# Mutating an antibody Fv against an HTH cro/C1-type domain

The target is an HTH cro/C1-type domain-containing protein from Eubacteriales.

Target sequence (residues cited without a prefix): MVIVLVDYVGIIKARRKKFGYSQYKMAALVGITQPFYNEIERGTKKPSLEVFFKICEVLHISVMSEASDDHV

Starting Fv (heavy chain H: and light chain L:, each numbered sequentially): VH: EVQLLESGGGLVQPGGSLRLSCAASGFTVRSYFMAWVRQAPGKGLEWVSLLVPNSDRTYYADSVKGRFTISRDNSKNTLFLQMNRLRVEDTAVYFCVRSPVRGYPAFTLWGRGTLVTVSS VL: DIQMTQSPSTLSASVGDRVTMTCRASQTVDDDLAWYQQKPGKAPKLLIYQVSKLESGIPSRFSGSGSGTEFTLTISSLQPDDVATYYCQQDFSKPTFGLGTKVEIK

All structures and binding outcomes here were computed by a predictive model, and none was measured experimentally.

## Round 1: L:D30Q + L:D32S

Both mutations removed an aspartate from CDR-L1. L:D30 had formed a salt bridge with target K17, while L:D32 had rested against S22 and hydrogen-bonded to the backbone of Q23.

Predicted affinity increased, and this variant became the parent sequence. L:Q30 only grazed R16, K17 and Q23, and L:S32 grazed S22. Target Y24 also lost its contact with H:Y59 and a backbone hydrogen bond to L:D91. These losses do not explain the gain. One possibility is that thinning the acidic run from L:D30 to L:D32 eased repulsion or the cost of burying a charge.

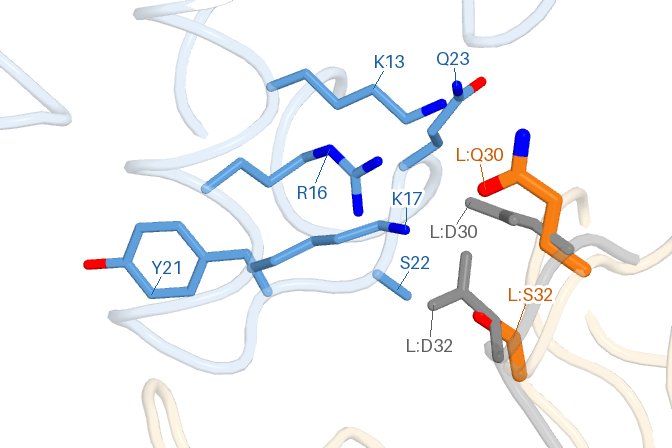
L:D30Q + L:D32S near target K17, S22 and Q23, with old side chains in gray, new ones in orange and target residues in blue. The close-ups each come from a single predicted structure, whose polar contacts are dashed; a bond that most other predictions lack is treated as absent in the text.

## Round 2: H:F33V + H:P105T

H:F33, in CDR-H1, had lain against K25 and L29 on a target helix. H:P105, in CDR-H3, had made only glancing contact with G20, S22 and K25.

The predicted effect was strongly negative, and the parent sequence was kept. The model could not place the variant reliably, so its contacts were unknown. Valine may have been too short to replace the ring, or losing proline may have loosened the loop.

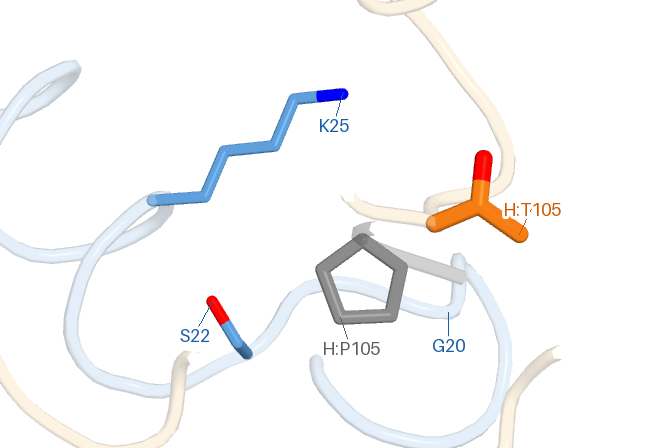
H:P105T beside target G20, S22 and K25.

## Round 3: H:F33L + H:L50I

This round put leucine in place of the H:F33 ring that covered K25 and L29. It also changed H:L50, a CDR-H2 residue touching target Y24, to its isomer.

The pair came out far behind in the prediction and was dropped. H:I50 still met Y24, but H:L33 reached only K25. Elsewhere, H:R102 lost its packing against Y21, H:V101 gained a backbone hydrogen bond to it, and L:D91 settled against S22. Leaving the hydrophobic L29 less covered was a plausible cost, though either mutation could have contributed.

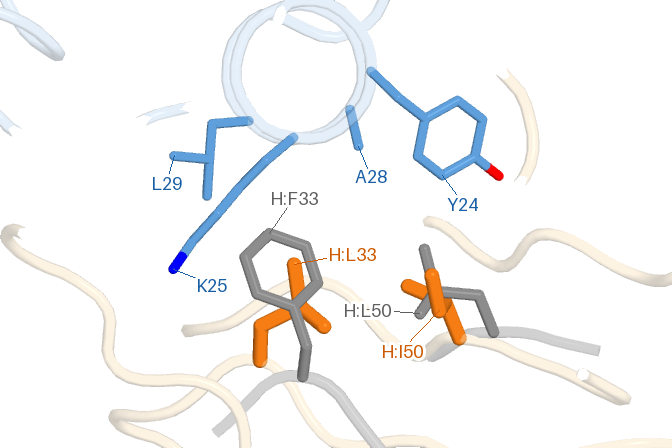
H:F33L + H:L50I with target Y24, K25, A28 and L29.

## Round 4: H:F33L

Here the phenylalanine spanning K25 and L29 became leucine with no accompanying change.

Predicted affinity decreased sharply, and the parent sequence stayed. No trustworthy bound structure emerged. This mutation was enough on its own to cause a large loss, so hydrophobicity alone did not appear to satisfy the position. A broad, flat ring can probably cover both the lysine's hydrocarbon stem and the nearby leucine in a way that smaller branched side chains cannot.

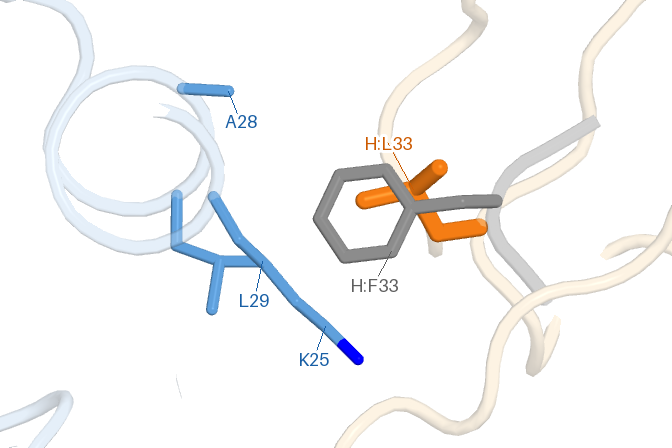
H:F33L facing target K25, A28 and L29.

## Round 5: L:Q30E + L:F92T

L:Q30 had been in light contact with R16, K17 and Q23. L:F92, in CDR-L3, had leaned on Q23 and formed a backbone-to-backbone hydrogen bond with Y24.

The combination was computed to be unfavorable and was not kept. L:E30 made a salt bridge with R16 but also came close to the like-charged E41. L:T92 preserved the backbone bond and lost the packing against Q23. Repulsion from E41, the missing ring, or both may have outweighed the new ion pair.

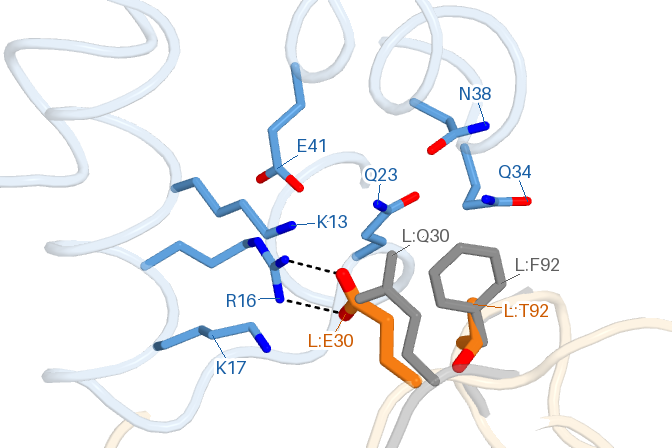
L:Q30E + L:F92T with target R16, K17, Q23, Q34 and E41.

## Round 6: L:E55Q

This mutation neutralized a CDR-L2 glutamate that had no consistent contact with the target.

Predicted affinity was essentially unchanged, so the parent sequence was retained. L:Q55 made no lasting contact either. The charge was probably too far from the interface to matter.

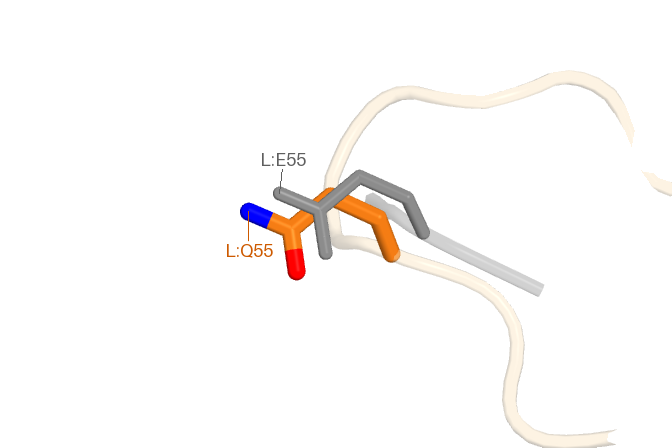
L:E55Q, with no target residue close enough to be drawn.

## Round 7: H:Y59D

H:Y59, in CDR-H2, had rested against target A28 in the parent sequence. The mutation exchanged its large ring for a short acidic side chain.

The variant came out ahead in the prediction and became the new parent sequence. H:D59 both touched Y24 and hydrogen-bonded to it. A carboxylate is a good acceptor for a tyrosine hydroxyl, and this specific pairing was probably worth more than the contact with A28. As the only mutation in the round, it could be credited with the gain.

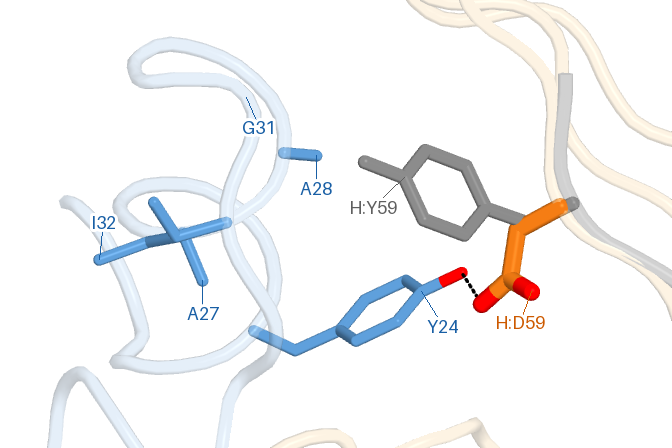
H:Y59D near target Y24 and A28.

## Round 8: H:P100F + L:S93I

The backbone of H:P100, in CDR-H3, had hydrogen-bonded to K25. L:S93, in CDR-L3, had sat against Q34.

The predicted effect was strongly negative, and neither mutation was carried forward. L:I93 still contacted Q34, whereas H:F100 lost the hydrogen bond and hardly reached K25. Proline may have held the backbone in the shape needed to receive the lysine, although a cost from the bulkier L:I93 could not be excluded.

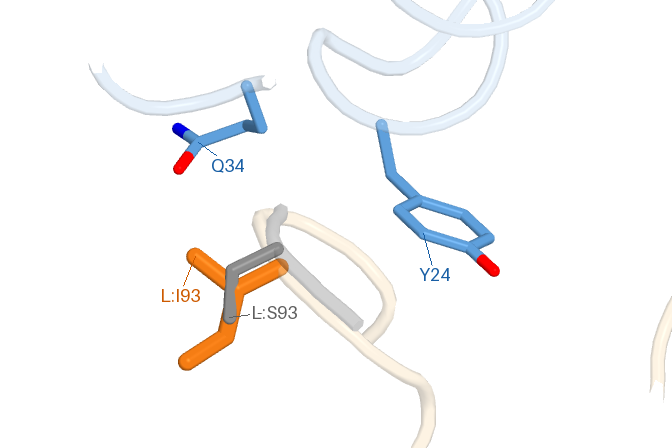
L:S93I beside target Y24 and Q34.

## Round 9: H:R102Y + L:S93K

H:R102, in CDR-H3, had stretched across target F19 and Y21. Its change to tyrosine was paired with a lysine in place of L:S93, next to Q34.

Predicted affinity decreased, leaving the parent sequence in place. H:Y102 touched F19 but not Y21, and the bond from H:P100 to K25 disappeared. L:K93 stayed against Q34. Arginine's long, flexible chain may have bridged the aromatic residues better than a rigid ring, but the lysine's share of the loss was unknown.

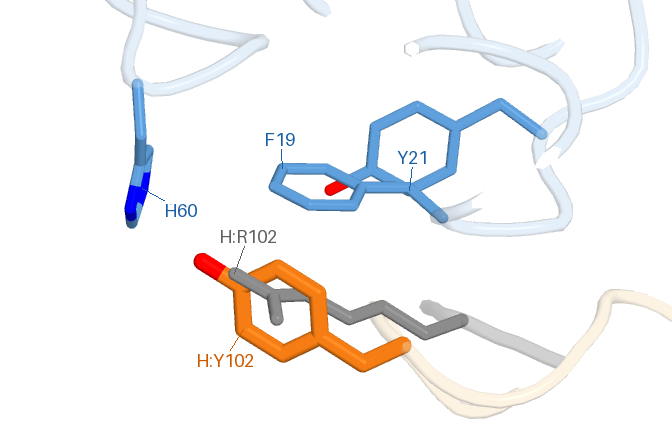
H:R102Y with target F19, Y21 and H60.

## Round 10: H:G103S + L:S93K

H:G103, in CDR-H3, had made a backbone-to-backbone hydrogen bond with F19. It became serine, while L:S93, which touched Q34, again became lysine.

This pair fell behind in the prediction and was set aside. H:S103 kept the backbone bond, and L:K93 added a hydrogen bond to its contact with Q34, so the contacts did not account for the decline. The recurrence of L:S93K cast some suspicion on it, perhaps because it added positive charge near a lysine-rich target surface.

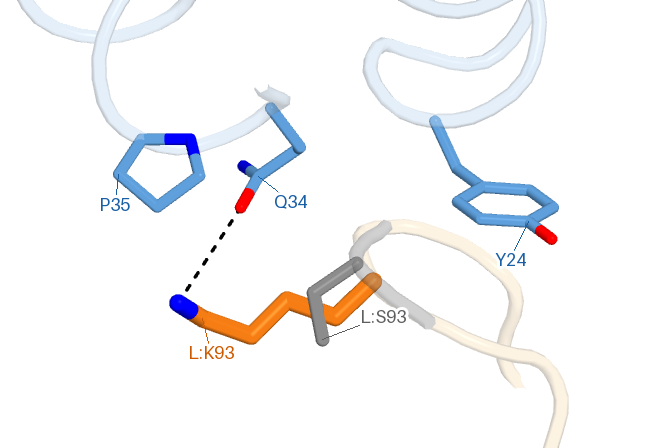
L:S93K near target Y24, Q34 and P35.

## Round 11: H:D59L + H:Y104F

H:D59 had packed against Y24 and hydrogen-bonded to it. H:Y104, in CDR-H3, had lain against the target loop residue G20, with a hydrogen bond between their backbones.

The mutations were computed to be unfavorable, and the parent sequence stood. H:L59 touched Y24, as did the framework residue H:W47, but leucine could not supply the hydrogen bond. H:F104 only brushed G20. Extra nonpolar contact apparently failed to compensate for the polar bonds lost at these sites.

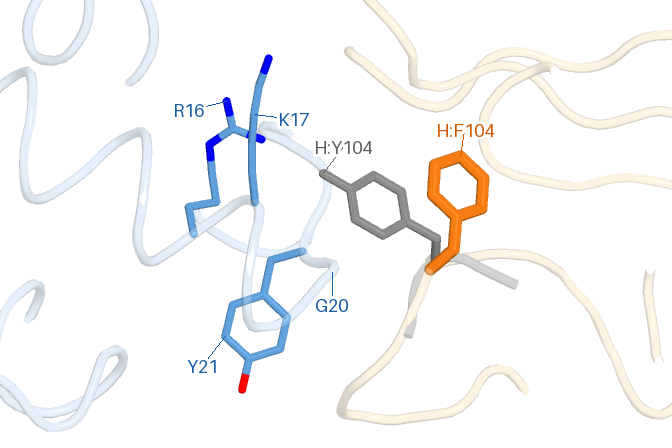
H:Y104F with target R16, K17, G20 and Y21.

## Round 12: H:D59F + H:G103Q

The aspartate bonded to Y24 became phenylalanine, and the glycine bonded to the backbone of F19 became glutamine.

Predicted affinity fell steeply, and the variant was discarded. H:Q103 preserved the backbone bond. H:F59 left Y24 and rested on A28, as tyrosine had done before round 7. That fitted a preference for a short hydrogen-bond acceptor at H:59, though glutamine may have added to the loss.

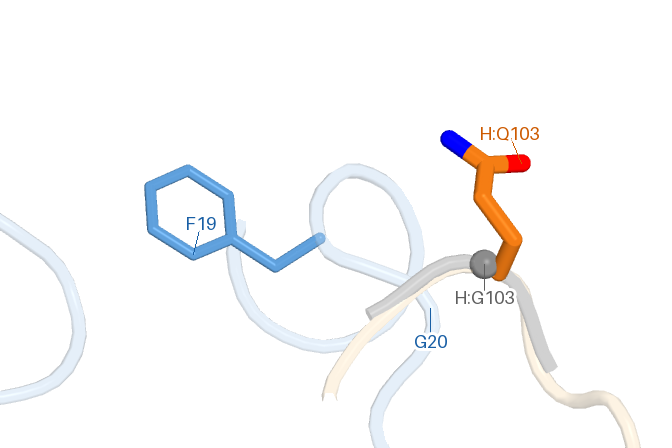
H:G103Q beside target F19 and G20.

## Round 13: H:R102Q + L:F92L

H:R102 had covered F19 and Y21. L:F92 had packed against Q23 and Q34 while its backbone bonded to Y24.

The variant landed far behind in the prediction and was not adopted. H:Q102 lost Y21, and H:P100 lost its bond to K25, just as in round 9. L:L92 kept Q23 and the backbone bond but no longer reached Q34. Both replacements covered less of the target, and the repeated pattern suggested that H:R102 also helped position CDR-H3.

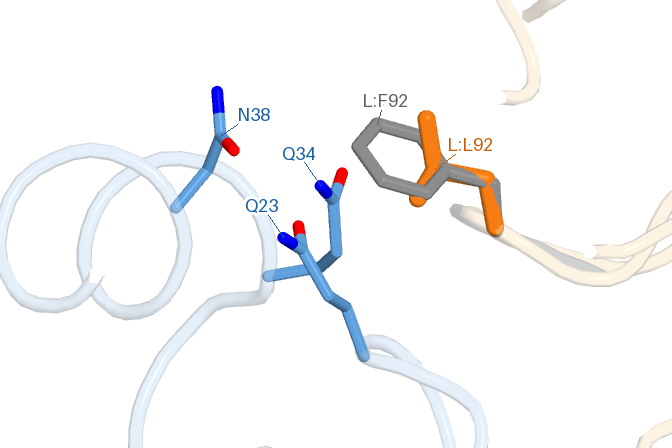
L:F92L with target Q23, Q34 and N38.

## Round 14: H:G103S + L:Q50F

Serine again replaced H:G103, the backbone partner of F19. L:Q50, in CDR-L2, had made no persistent target contact.

The predicted effect was about neutral, and the parent sequence was unchanged. H:S103 kept its bond, L:F50 reached G20, and the backbone of L:F92 gained a hydrogen bond to Q34. The added contacts brought no clear benefit. Serine seemed tolerable here, which pointed further toward L:S93K in round 10, unless L:F50 was masking a cost.

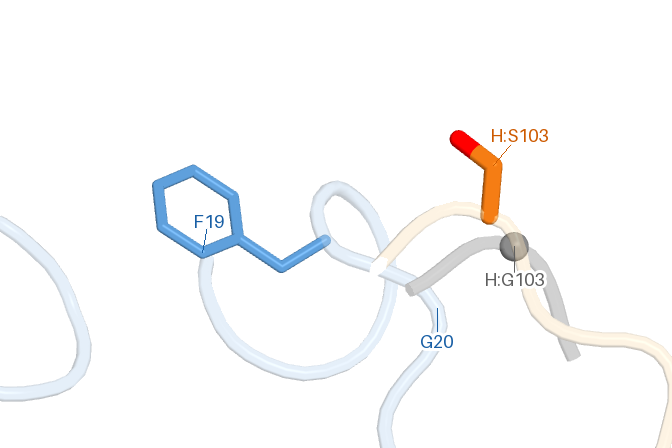
H:G103S next to target F19 and G20.

## Round 15: H:G103K + L:Q30D

H:G103, bonded to the backbone of F19, became lysine. L:Q30, which had skimmed K13, R16 and Q23, reverted to the starting aspartate.

Predicted affinity increased, and this variant took over as the parent sequence. L:D30 restored the salt bridge with K17. The backbone of H:K103 bonded to the backbone of G20 and to K25, while H:R102 gained a hydrogen bond to the backbone of F19. The gain may have come from the ion pair, the rearranged CDR-H3 bonding, or both. The reversion also hinted that L:D32S had been the useful half of round 1, though it was never tested alone.

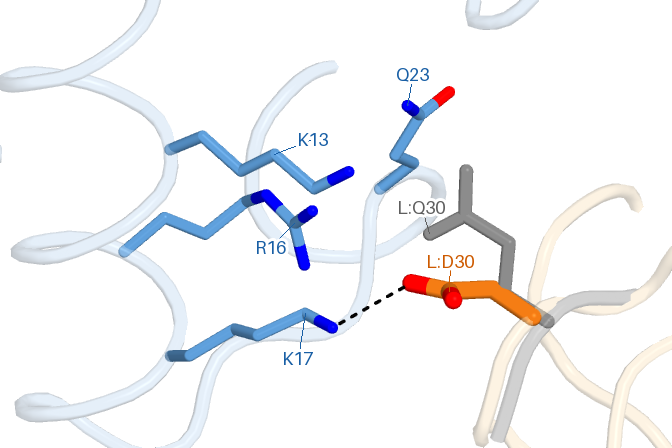
L:Q30D near target K13, R16, K17 and Q23.

## The final design and what the target favors

The best design was the round 15 variant: VH: EVQLLESGGGLVQPGGSLRLSCAASGFTVRSYFMAWVRQAPGKGLEWVSLLVPNSDRTDYADSVKGRFTISRDNSKNTLFLQMNRLRVEDTAVYFCVRSPVRKYPAFTLWGRGTLVTVSS VL: DIQMTQSPSTLSASVGDRVTMTCRASQTVDDSLAWYQQKPGKAPKLLIYQVSKLESGIPSRFSGSGSGTEFTLTISSLQPDDVATYYCQQDFSKPTFGLGTKVEIK

It differed from the start by H:Y59D + H:G103K + L:D32S. It came out far ahead of the starting Fv in the prediction, and its interface was modelled with confidence.

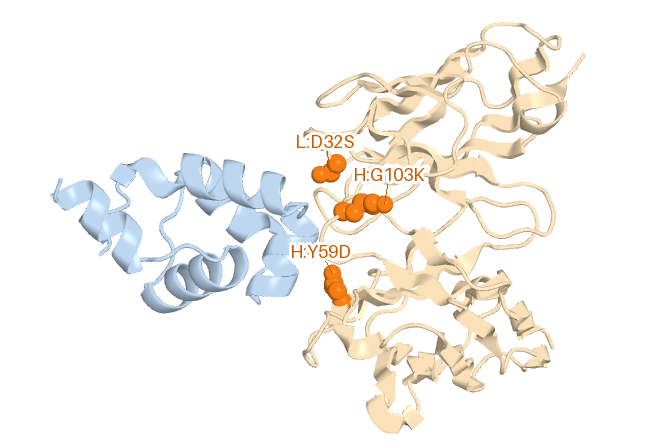
The whole final complex, with the target in pale blue, the binder in pale orange and side chains that differ from the start as orange spheres.

The predictions favored a binder built around the helix carrying target Y24, K25, A28 and L29. The clearest preferences, each supported by a single mutation, were phenylalanine at H:33 over K25 and L29, and aspartate at H:59 to hydrogen-bond with Y24. H:L50, L:K94 and L:P95 also surrounded Y24, while H:V52, H:P53 and H:R57 covered the stretch from A28 to G31.

Along F19 to S22, the favored designs combined backbone hydrogen bonds with broad packing from H:R102 and H:Y104. H:S99 and the backbones of H:P100 and H:K103 held K25. On the light chain, they paired short acids at L:30 and L:31 with K17, kept a small neutral serine at L:32, bonded L:D91 to S22, and laid the L:F92 ring against Q23. These preferences rested on paired mutations or modelled contacts and were less certain.

The predictions argued most firmly against shrinking H:F33. They also disfavored variants with a hydrophobic residue at H:59, a replacement for H:P100, H:R102 or L:F92, a larger side chain at L:93, or a longer acid at L:30 that approached target E41.